# A nanobody against Fusobacterium SepF

The target was cell division protein SepF from Fusobacterium, possibly one domain of it.

Target sequence: MDCEIAFFKPERFEECLKYVGYLKENKYVHINLADVEENTKKRIMDFLSGAMFIQEGKIIYLGENIICTVPKNGKYFLEYENKLSKKDYPGSYDEEEEIIPIFRK

Starting nanobody, numbered sequentially like the target: QVQLVESGGGLVQPGGSLRLSCAASGSISSISAMGWYRQAPGEQRESVASMFPNGFILYADSVKGRFTISRDNAKNTVALQMNSLKPEDTAVYYCHALQVRSGGKVEYWGQGTQVTVSS

Structure prediction before any mutation:
């Protein structure tokens, strides 16, 4: 993909696996979660939060269902960043029955 | 609370192989990622390989194709098979587990095991 930012609107968790690869390519990923069920939204946020942390990227929150991943050393400007917080999006700290533990068959 | 116990370090010649192992215990059902970091003298600790619950794997570019991370669910362990070792791989290797929680992230670290690649 020959771009600096990619825009996605996933319907299922599995579609988000490729977003981590784009971060390694120094790309920004804009993600609209409006079509994703609430439990799946939590799974996506848990996964991306972990992957971004390990890759030293960031997640910025742009609205109720809108996030953007920022690659390591990526530049951005968000005038209203302090008005949005991760408590506006369900985190991985909430119990999720459909989360697959890393140690499973 | 997660406890990590690692093993498998040592001294090896260039081109050789080692296998690191890390057993996890405690609140392991809440682990969001698990894997390995390394730190060479005078350098910052860096991610080497990480595994996610869905089987997704991240490798540092410098080890891709040479290192393989795997898990053994029966023993609650994660292993790092290190092939084609180079002197640049010399470091203390740490097992790492990540929990993502409301309000932040919690990291757990093993004791570290020395890997030395030298003739």
């Amino acid at each position: 993909m020959d771009c600096e930012i990619a825009f996605f609107k996933p319907e299922r968790f599995e579609e988000c696996l490729k977003y981590v690869g784009y971060l390694k390519e120094n790309k920004y990923v804009h993600i609209n979660l409006a079509d994703v069920e609430e439990n799946t939204k939590k799974r996506i946020m848990d996964f991306l939060s972990g992957a971004m942390f390990i890759q030293e990227g960031k997640i910025i929150y742009l609205g109720e269902n809108i996030i953007c991943t920022v690659p390591k050393n990526g530049k951005y400007f968000l005038e209203y960043e302090n008005k949005l917080s991760k408590k506006d999006y369900p985190g991985s700290y909430d119990e999720e029955e459909e989360i697959i533990p890393i140690f499973r068959k | 609370q997660v406890q990590l116990v690692e093993s498998g370090g040592g001294l090896v010649q260039p081109g050789g192989s080692l296998r690191l192992s890390c057993a996890a215990s405690g609140s392991i059902s809440s682990i969001s990622a698990m894997g390995w970091y390394r730190q060479a003298p005078g350098e910052q600790r860096e991610s080497v390989a990480s595994m996610f619950p869905n089987g997704f794997i991240l490798y540092a570019d410098s080890v891709k194709g040479r290192f393989t991370i795997s898990r053994d669910n029966a023993k609650n362990t994660v292993a790092l098979q290190m092939n084609s070792l180079k002197p640049e791989d010399t470091a203390v290797y740490y097992c790492h587990a990540l929990q993502v929680r409301s309000g932040g992230k919690v990291e757990y670290w093993g004791q570290g095991t020395q890997v030395t690649v030298s003739s």

Nothing was measured in the lab, and every structure and effect described here is a computed prediction.

## CDR1 and CDR2

The first step was Ile28→Leu + Leu58→Ile in the binder. Ile28, in CDR1, had no steady contact, while Leu58, in CDR2, lay against the target's helical residues Val20, Ala51 and Gln55. In this variant, the predicted hold on the target was about unchanged, so the starting design remained the reference. Leu28 stayed clear, and Ile58 kept the old partners and added target Ile54, which binder Phe52 lost. The patch apparently accepted either branched hydrocarbon.

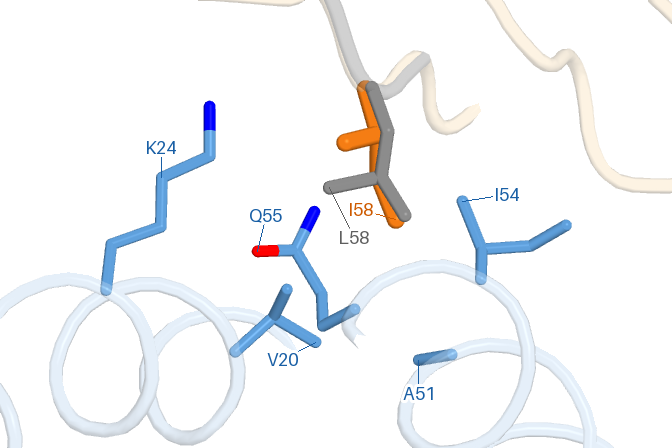
Leu58→Ile near target Val20, Ala51, Ile54 and Gln55, with the old side chain gray, the new one orange and target residues blue. In every panel, a dashed line is a polar contact in that particular model; the discussion ignores those that don't recur across predictions.

Next came Phe52→Asp + Tyr59→Phe in CDR2. Phe52 covered target Phe47, Gly50, Ala51 and Ile54, and the backbone of Tyr59 hydrogen-bonded to target Lys24. With this pair, the binder was expected to bind far less tightly, and it could not be placed reliably. Putting a carboxylate on a nonpolar patch was the likelier cause, though neither mutation was tested alone.

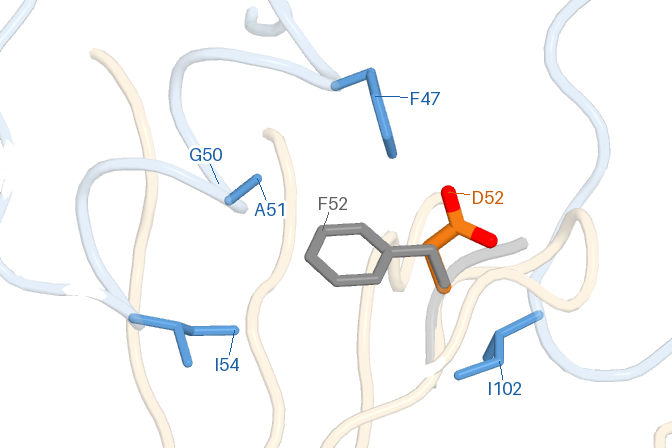
Phe52→Asp overlaid on the earlier pose, near target Phe47, Gly50, Ala51 and Ile54.

Met34→Gly removed a CDR1 side chain that rested on Phe103 in the target's C-terminal tail. The predicted verdict on binding was plainly worse, with no dependable pose. Glycine may have left a cavity and loosened the nanobody's own structure there.

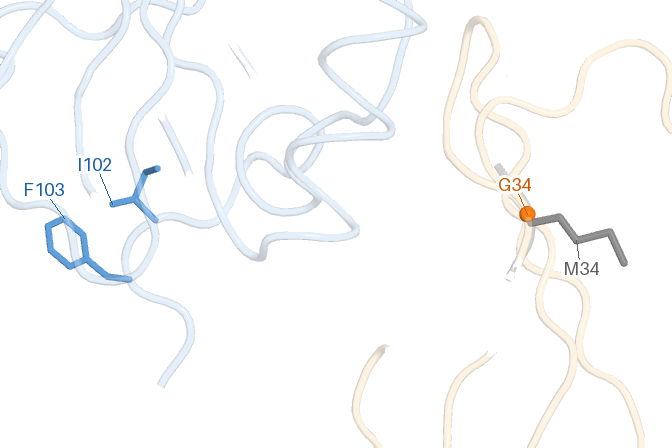
Met34→Gly beside target Ile102 and Phe103.

## The tip of CDR3

Val100→Ile enlarged a binder residue that only grazed target Asp46, Ser49, Gly50 and Tyr93. The modelled hold stayed about the same. Isoleucine settled against Asp46, but an extra methyl probably had little to gain beside an acidic residue.

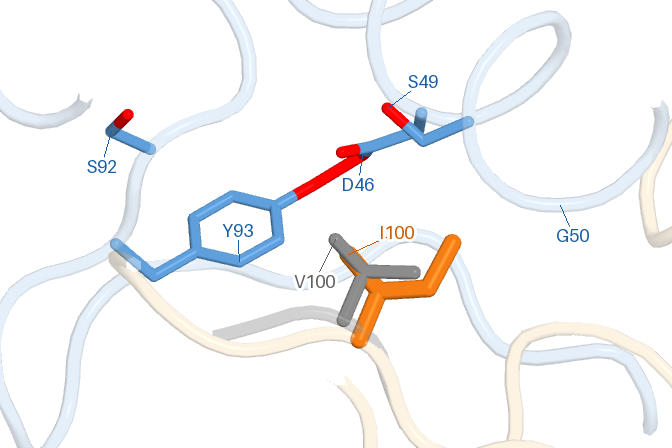
Val100→Ile near target Asp46, Ser49, Gly50 and Tyr93.

Ser102→Val replaced a binder serine lying against target Tyr93. The variant was expected to bind about as tightly as the reference. Valine found no steady partner, and binder Ile31 and Met51 lost target Ile102, which suggested that these contacts were dispensable or offset elsewhere.

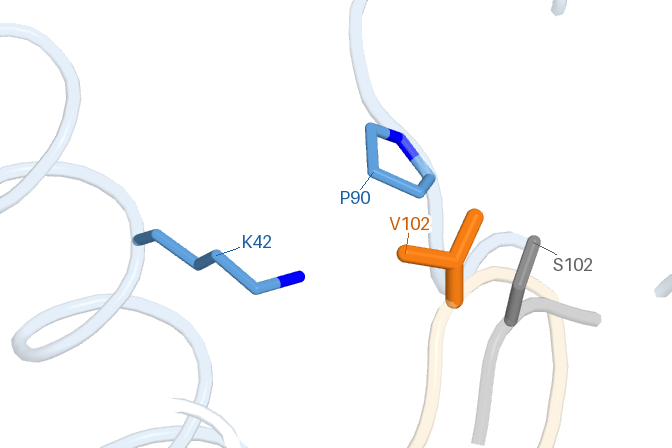
Ser102→Val, with the old binder overlaid on the new pose, alongside target Lys42 and Pro90.

## Around CDR1 and the target's tail

Ser29→Ile altered a CDR1 residue that brushed target Pro101. Predicted binding held roughly steady. Ile29 made no lasting contact and the pose shifted, separating binder Met51 and Arg71 from target Ile102, and binder Pro53 from target Ile100. The tail could apparently be accommodated in more than one way.

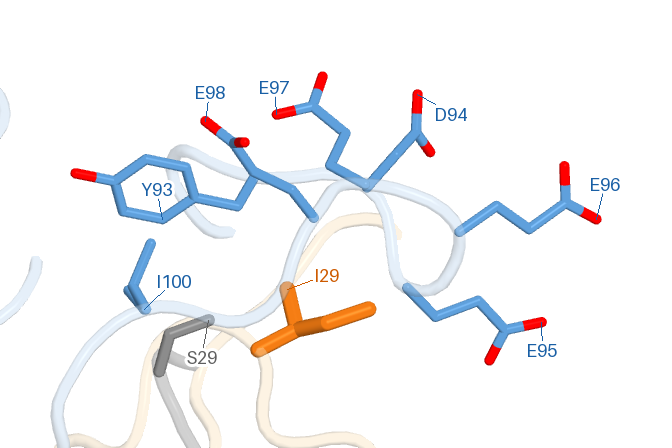
Ser29→Ile, with the old binder overlaid on the new pose, near the target stretch from Tyr93 to Glu98.

The next step was Met34→Ile + Gly103→Met. Binder Met34 touched target Phe103, while Gly103, in CDR3, had no regular partner. The computed hold was essentially unchanged. Neither new side chain engaged the target, and binder Met51 lost target Ile102. Since isoleucine was tolerated at 34 and glycine was not, hydrophobic bulk probably mattered more there than touching Phe103.

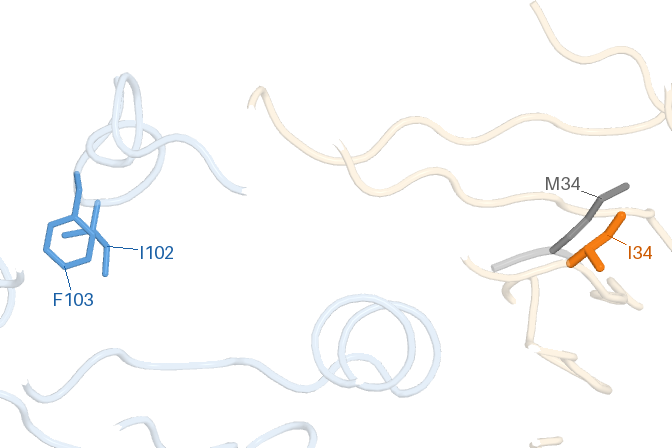
Met34→Ile beside target Ile102 and Phe103.

Ala33→Ile + Phe56→Tyr followed. Ala33, in CDR1, skimmed target Ile102, and Phe56, in CDR2, sat on target Leu17, Val20 and Phe47. With these mutations, the binder was expected to bind plainly more tightly, and it became the reference. In a shifted pose, Ile33 reached target Gly50 and Tyr56 kept Val20 and Phe47, while binder Ile31, Met34 and Met51 lost their tail contacts. Isoleucine may have filled the space that a glycine leaves on a helix, but the credit could not be divided between the mutations.

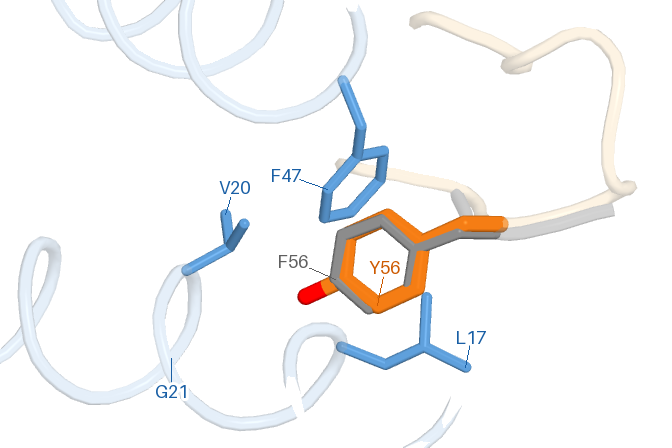
Phe56→Tyr among target Leu17, Val20, Gly21 and Phe47.

## CDR3 along the target helix

Lys105→Arg + Glu107→Asp kept both charges in CDR3 but changed their shape and reach. Binder Lys105 lay on target Ser49 and Phe53, and Glu107 also leaned on Phe53. The predicted verdict was far worse, and no convincing complex emerged. The original methylene chains may have fitted the aromatic ring in a way that charge alone could not replace, although either mutation could have been responsible.

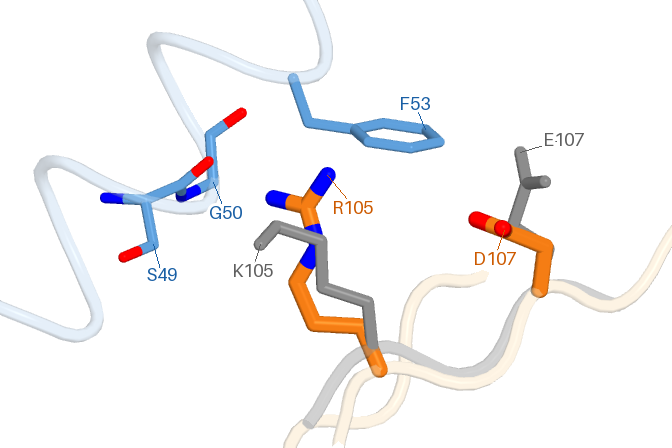
Lys105→Arg + Glu107→Asp overlaid on the earlier pose, near target Ser49, Gly50 and Phe53.

Lys105→Gly removed just the binder side chain that spanned target Ser49 and Phe53. The predicted hold was much weaker, again without a trustworthy pose. This isolated the lysine as important, probably for covering Phe53, though glycine could also have made the loop too flexible.

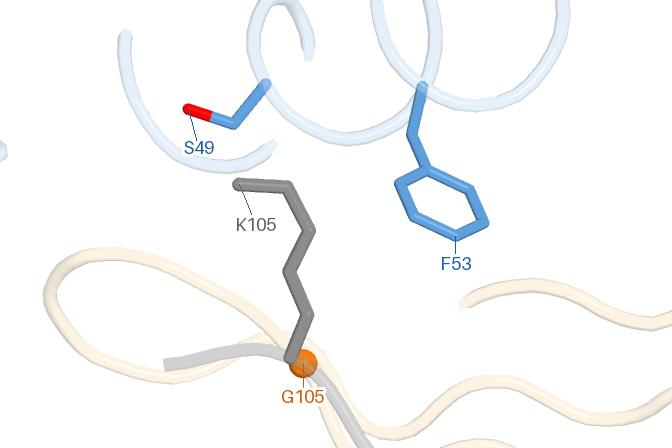
Lys105→Gly overlaid on the earlier pose, beside target Ser49 and Phe53.

Ser102→Asn revisited a binder residue whose backbone by then hydrogen-bonded to target Asp46 and Tyr89. The variant was expected to bind plainly more tightly and became the reference. The pose moved, leaving Asn102 only glancing off target Asp46, Gly91 and Ser92, so the contacts did not explain the gain. An amide may suit these polar surroundings, where valine had brought no benefit.

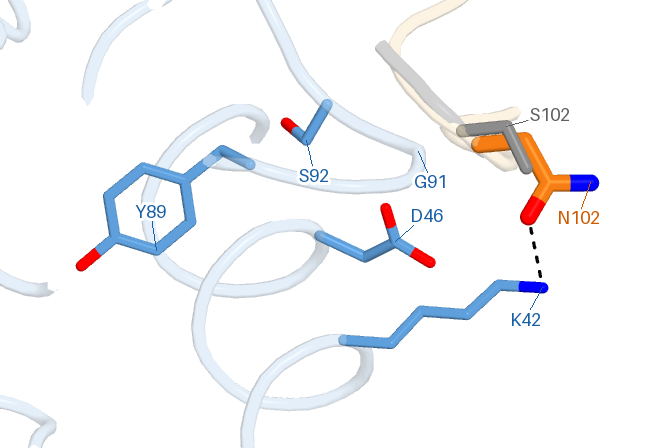
Ser102→Asn near target Asp46, Tyr89, Gly91 and Ser92.

## The CDR2 face and its neighbors

Asn54→Phe put a ring where the binder lightly touched target Phe13, Leu17 and Phe47. Predicted binding worsened sharply. Yet in the shifted pose, Phe54 lay on target Phe13 and Ile100, binder Met34 and Arg71 met target Phe103, and Arg71 bonded to the backbone of target Ile102. These added contacts could not account for the loss. Perhaps the CDR2 turn needed asparagine, which adopts backbone angles unfavorable to phenylalanine.

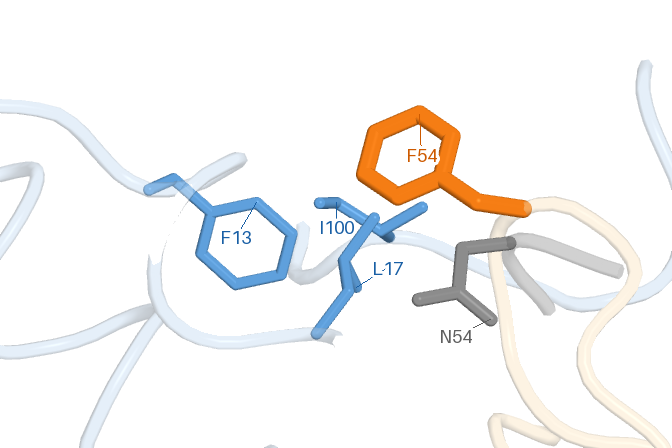
Asn54→Phe, with the old binder overlaid on the new pose, near target Phe13, Leu17 and Ile100.

Then came Phe52→Trp + Gly104→Ser. Binder Phe52 rested on target Phe47, Gly50 and Ala51, while Gly104, in CDR3, had no consistent contact. The modelled hold was about unchanged. Tryptophan covered the same residues and serine stayed clear, consistent with a patch that accepts either aromatic ring.

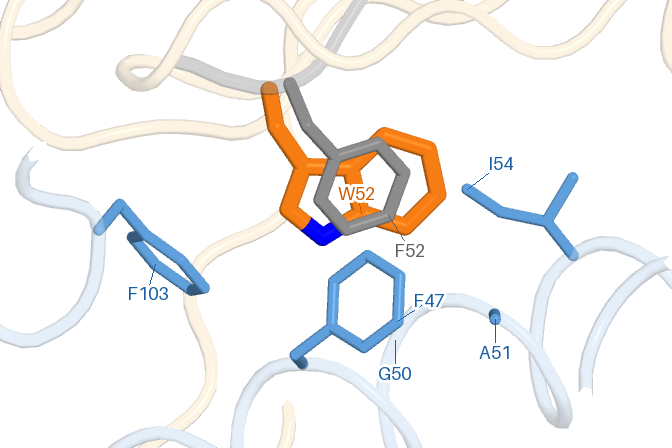
Phe52→Trp near target Phe47, Gly50, Ala51 and Ile54.

Leu58→Ile was tried alone, with the binder's leucine now against target Val20, Ile54 and Gln55. It was expected to bind about as tightly. Ile58 traded Ile54 for target Ala51, and binder Ser50 picked up Ile54, so the packing seemed merely redistributed.

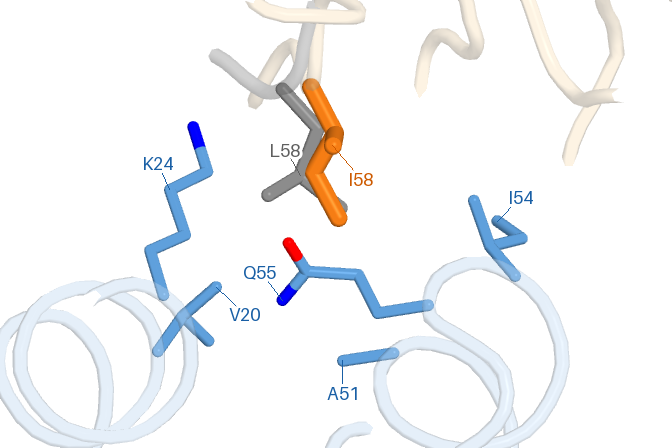
Leu58→Ile near target Val20, Ala51, Ile54 and Gln55.

Tyr59→Leu + Glu107→Trp changed the binder residue whose backbone bonded to target Lys24 and the one leaning on target Phe53. The computed verdict was far worse, with the binder's position left uncertain. Tryptophan may have crowded Phe53, or leucine may have unsettled the strand facing Lys24, but the two effects were not separated.

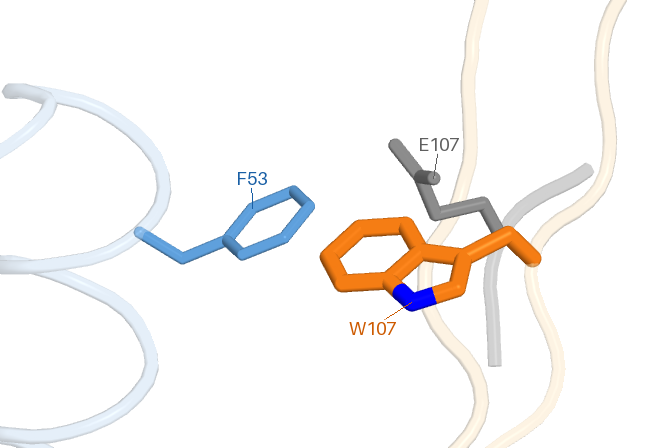
Glu107→Trp overlaid on the earlier pose, beside target Phe53.

Leu58→His introduced an imidazole where the binder met target Val20, Ile54 and Gln55. The predicted hold was much weaker, and no reliable pose was found. A flat, polar ring probably fitted poorly where leucine and isoleucine had been interchangeable.

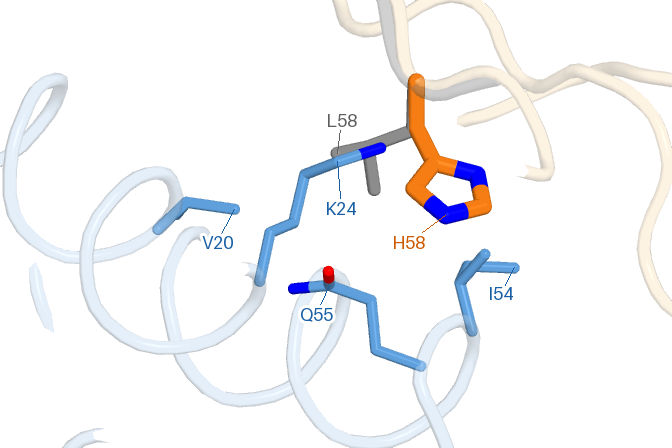
Leu58→His overlaid on the earlier pose, near target Val20, Lys24, Ile54 and Gln55.

Ser50→Leu enlarged a CDR2 residue that just reached target Ile54. With it, the binder was expected to bind far less tightly. Leucine did contact Ile54, but the pose shifted: binder Phe52 exchanged target Gly50 for Val20, and binder Tyr56 left target Phe47. New CDR3 contacts with target Gly50 and Asp46 did not compensate. The added bulk probably wedged the aromatic residues out of place.

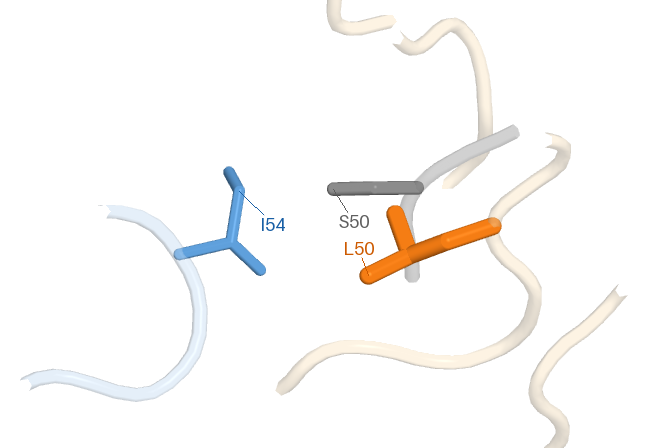
Ser50→Leu beside target Ile54.

Pro53→Asn replaced a CDR2 proline that had no steady contact in the reference. Predicted binding plainly improved, and the mutation was kept. In a shifted pose, Asn53 lay against target Ile100 and hydrogen-bonded to its backbone, while its own backbone bonded to target Arg104. Binder Ile31 formed a main-chain hydrogen bond with target Ile102, and binder Met34 met target Ile102 and Phe103. Asparagine offers hydrogen-bond donors that proline lacks, which probably helped secure the tail.

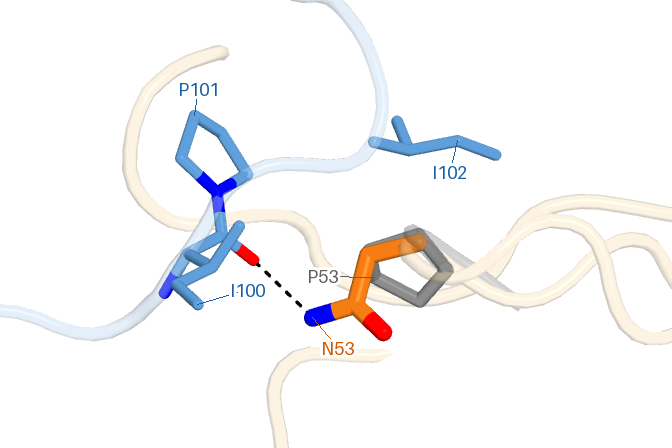
Pro53→Asn, with the old binder overlaid on the new pose, near target Ile100, Pro101 and Ile102.

## The whole interface

The best design carried Ala33→Ile + Pro53→Asn + Phe56→Tyr + Ser102→Asn. It was predicted to bind far better than the starting nanobody, with a confidently modelled interface.

Final sequence: QVQLVESGGGLVQPGGSLRLSCAASGSISSISIMGWYRQAPGEQRESVASMFNNGYILYADSVKGRFTISRDNAKNTVALQMNSLKPEDTAVYYCHALQVRNGGKVEYWGQGTQVTVSS

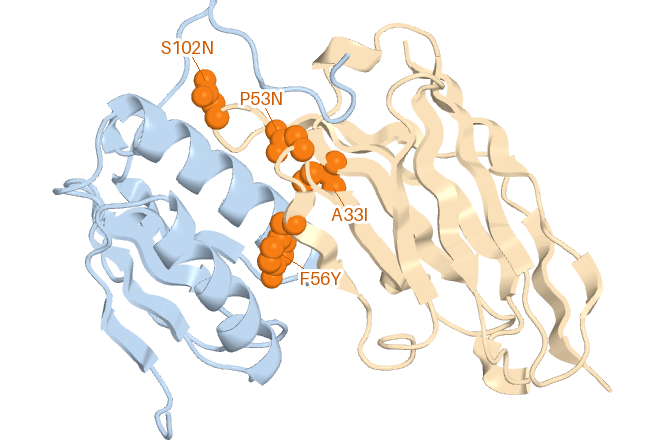
The final complex, with the target pale blue, the binder pale orange and the side chains that differ from the start as orange spheres.

The predictions favored nonpolar cover for the target's helical face, around Val20, Phe47, Gly50, Ala51 and Ile54. On the binder, that meant an aromatic ring at 52, leucine or isoleucine at 58, a small residue at 50, and the pair Ile33 and Tyr56. Beside target Phe53, they favored keeping binder Lys105. Binder Glu107 and Tyr59 also looked worth keeping, though neither was changed alone.

Toward the target's loop and tail, the predictions favored asparagine at binder positions 53 and 102. In the final model, Asn53 bonded to the backbone of target Ile100, and Asn102 to that of target Tyr93. They also favored retaining binder Asn54 and a hydrophobic side chain at 34.

The mutations to avoid in the binder were glycine at 34 or 105, leucine at 50, phenylalanine at 54, histidine at 58 and probably aspartate at 52. Extra hydrophobic contact alone was no guarantee of tighter predicted binding.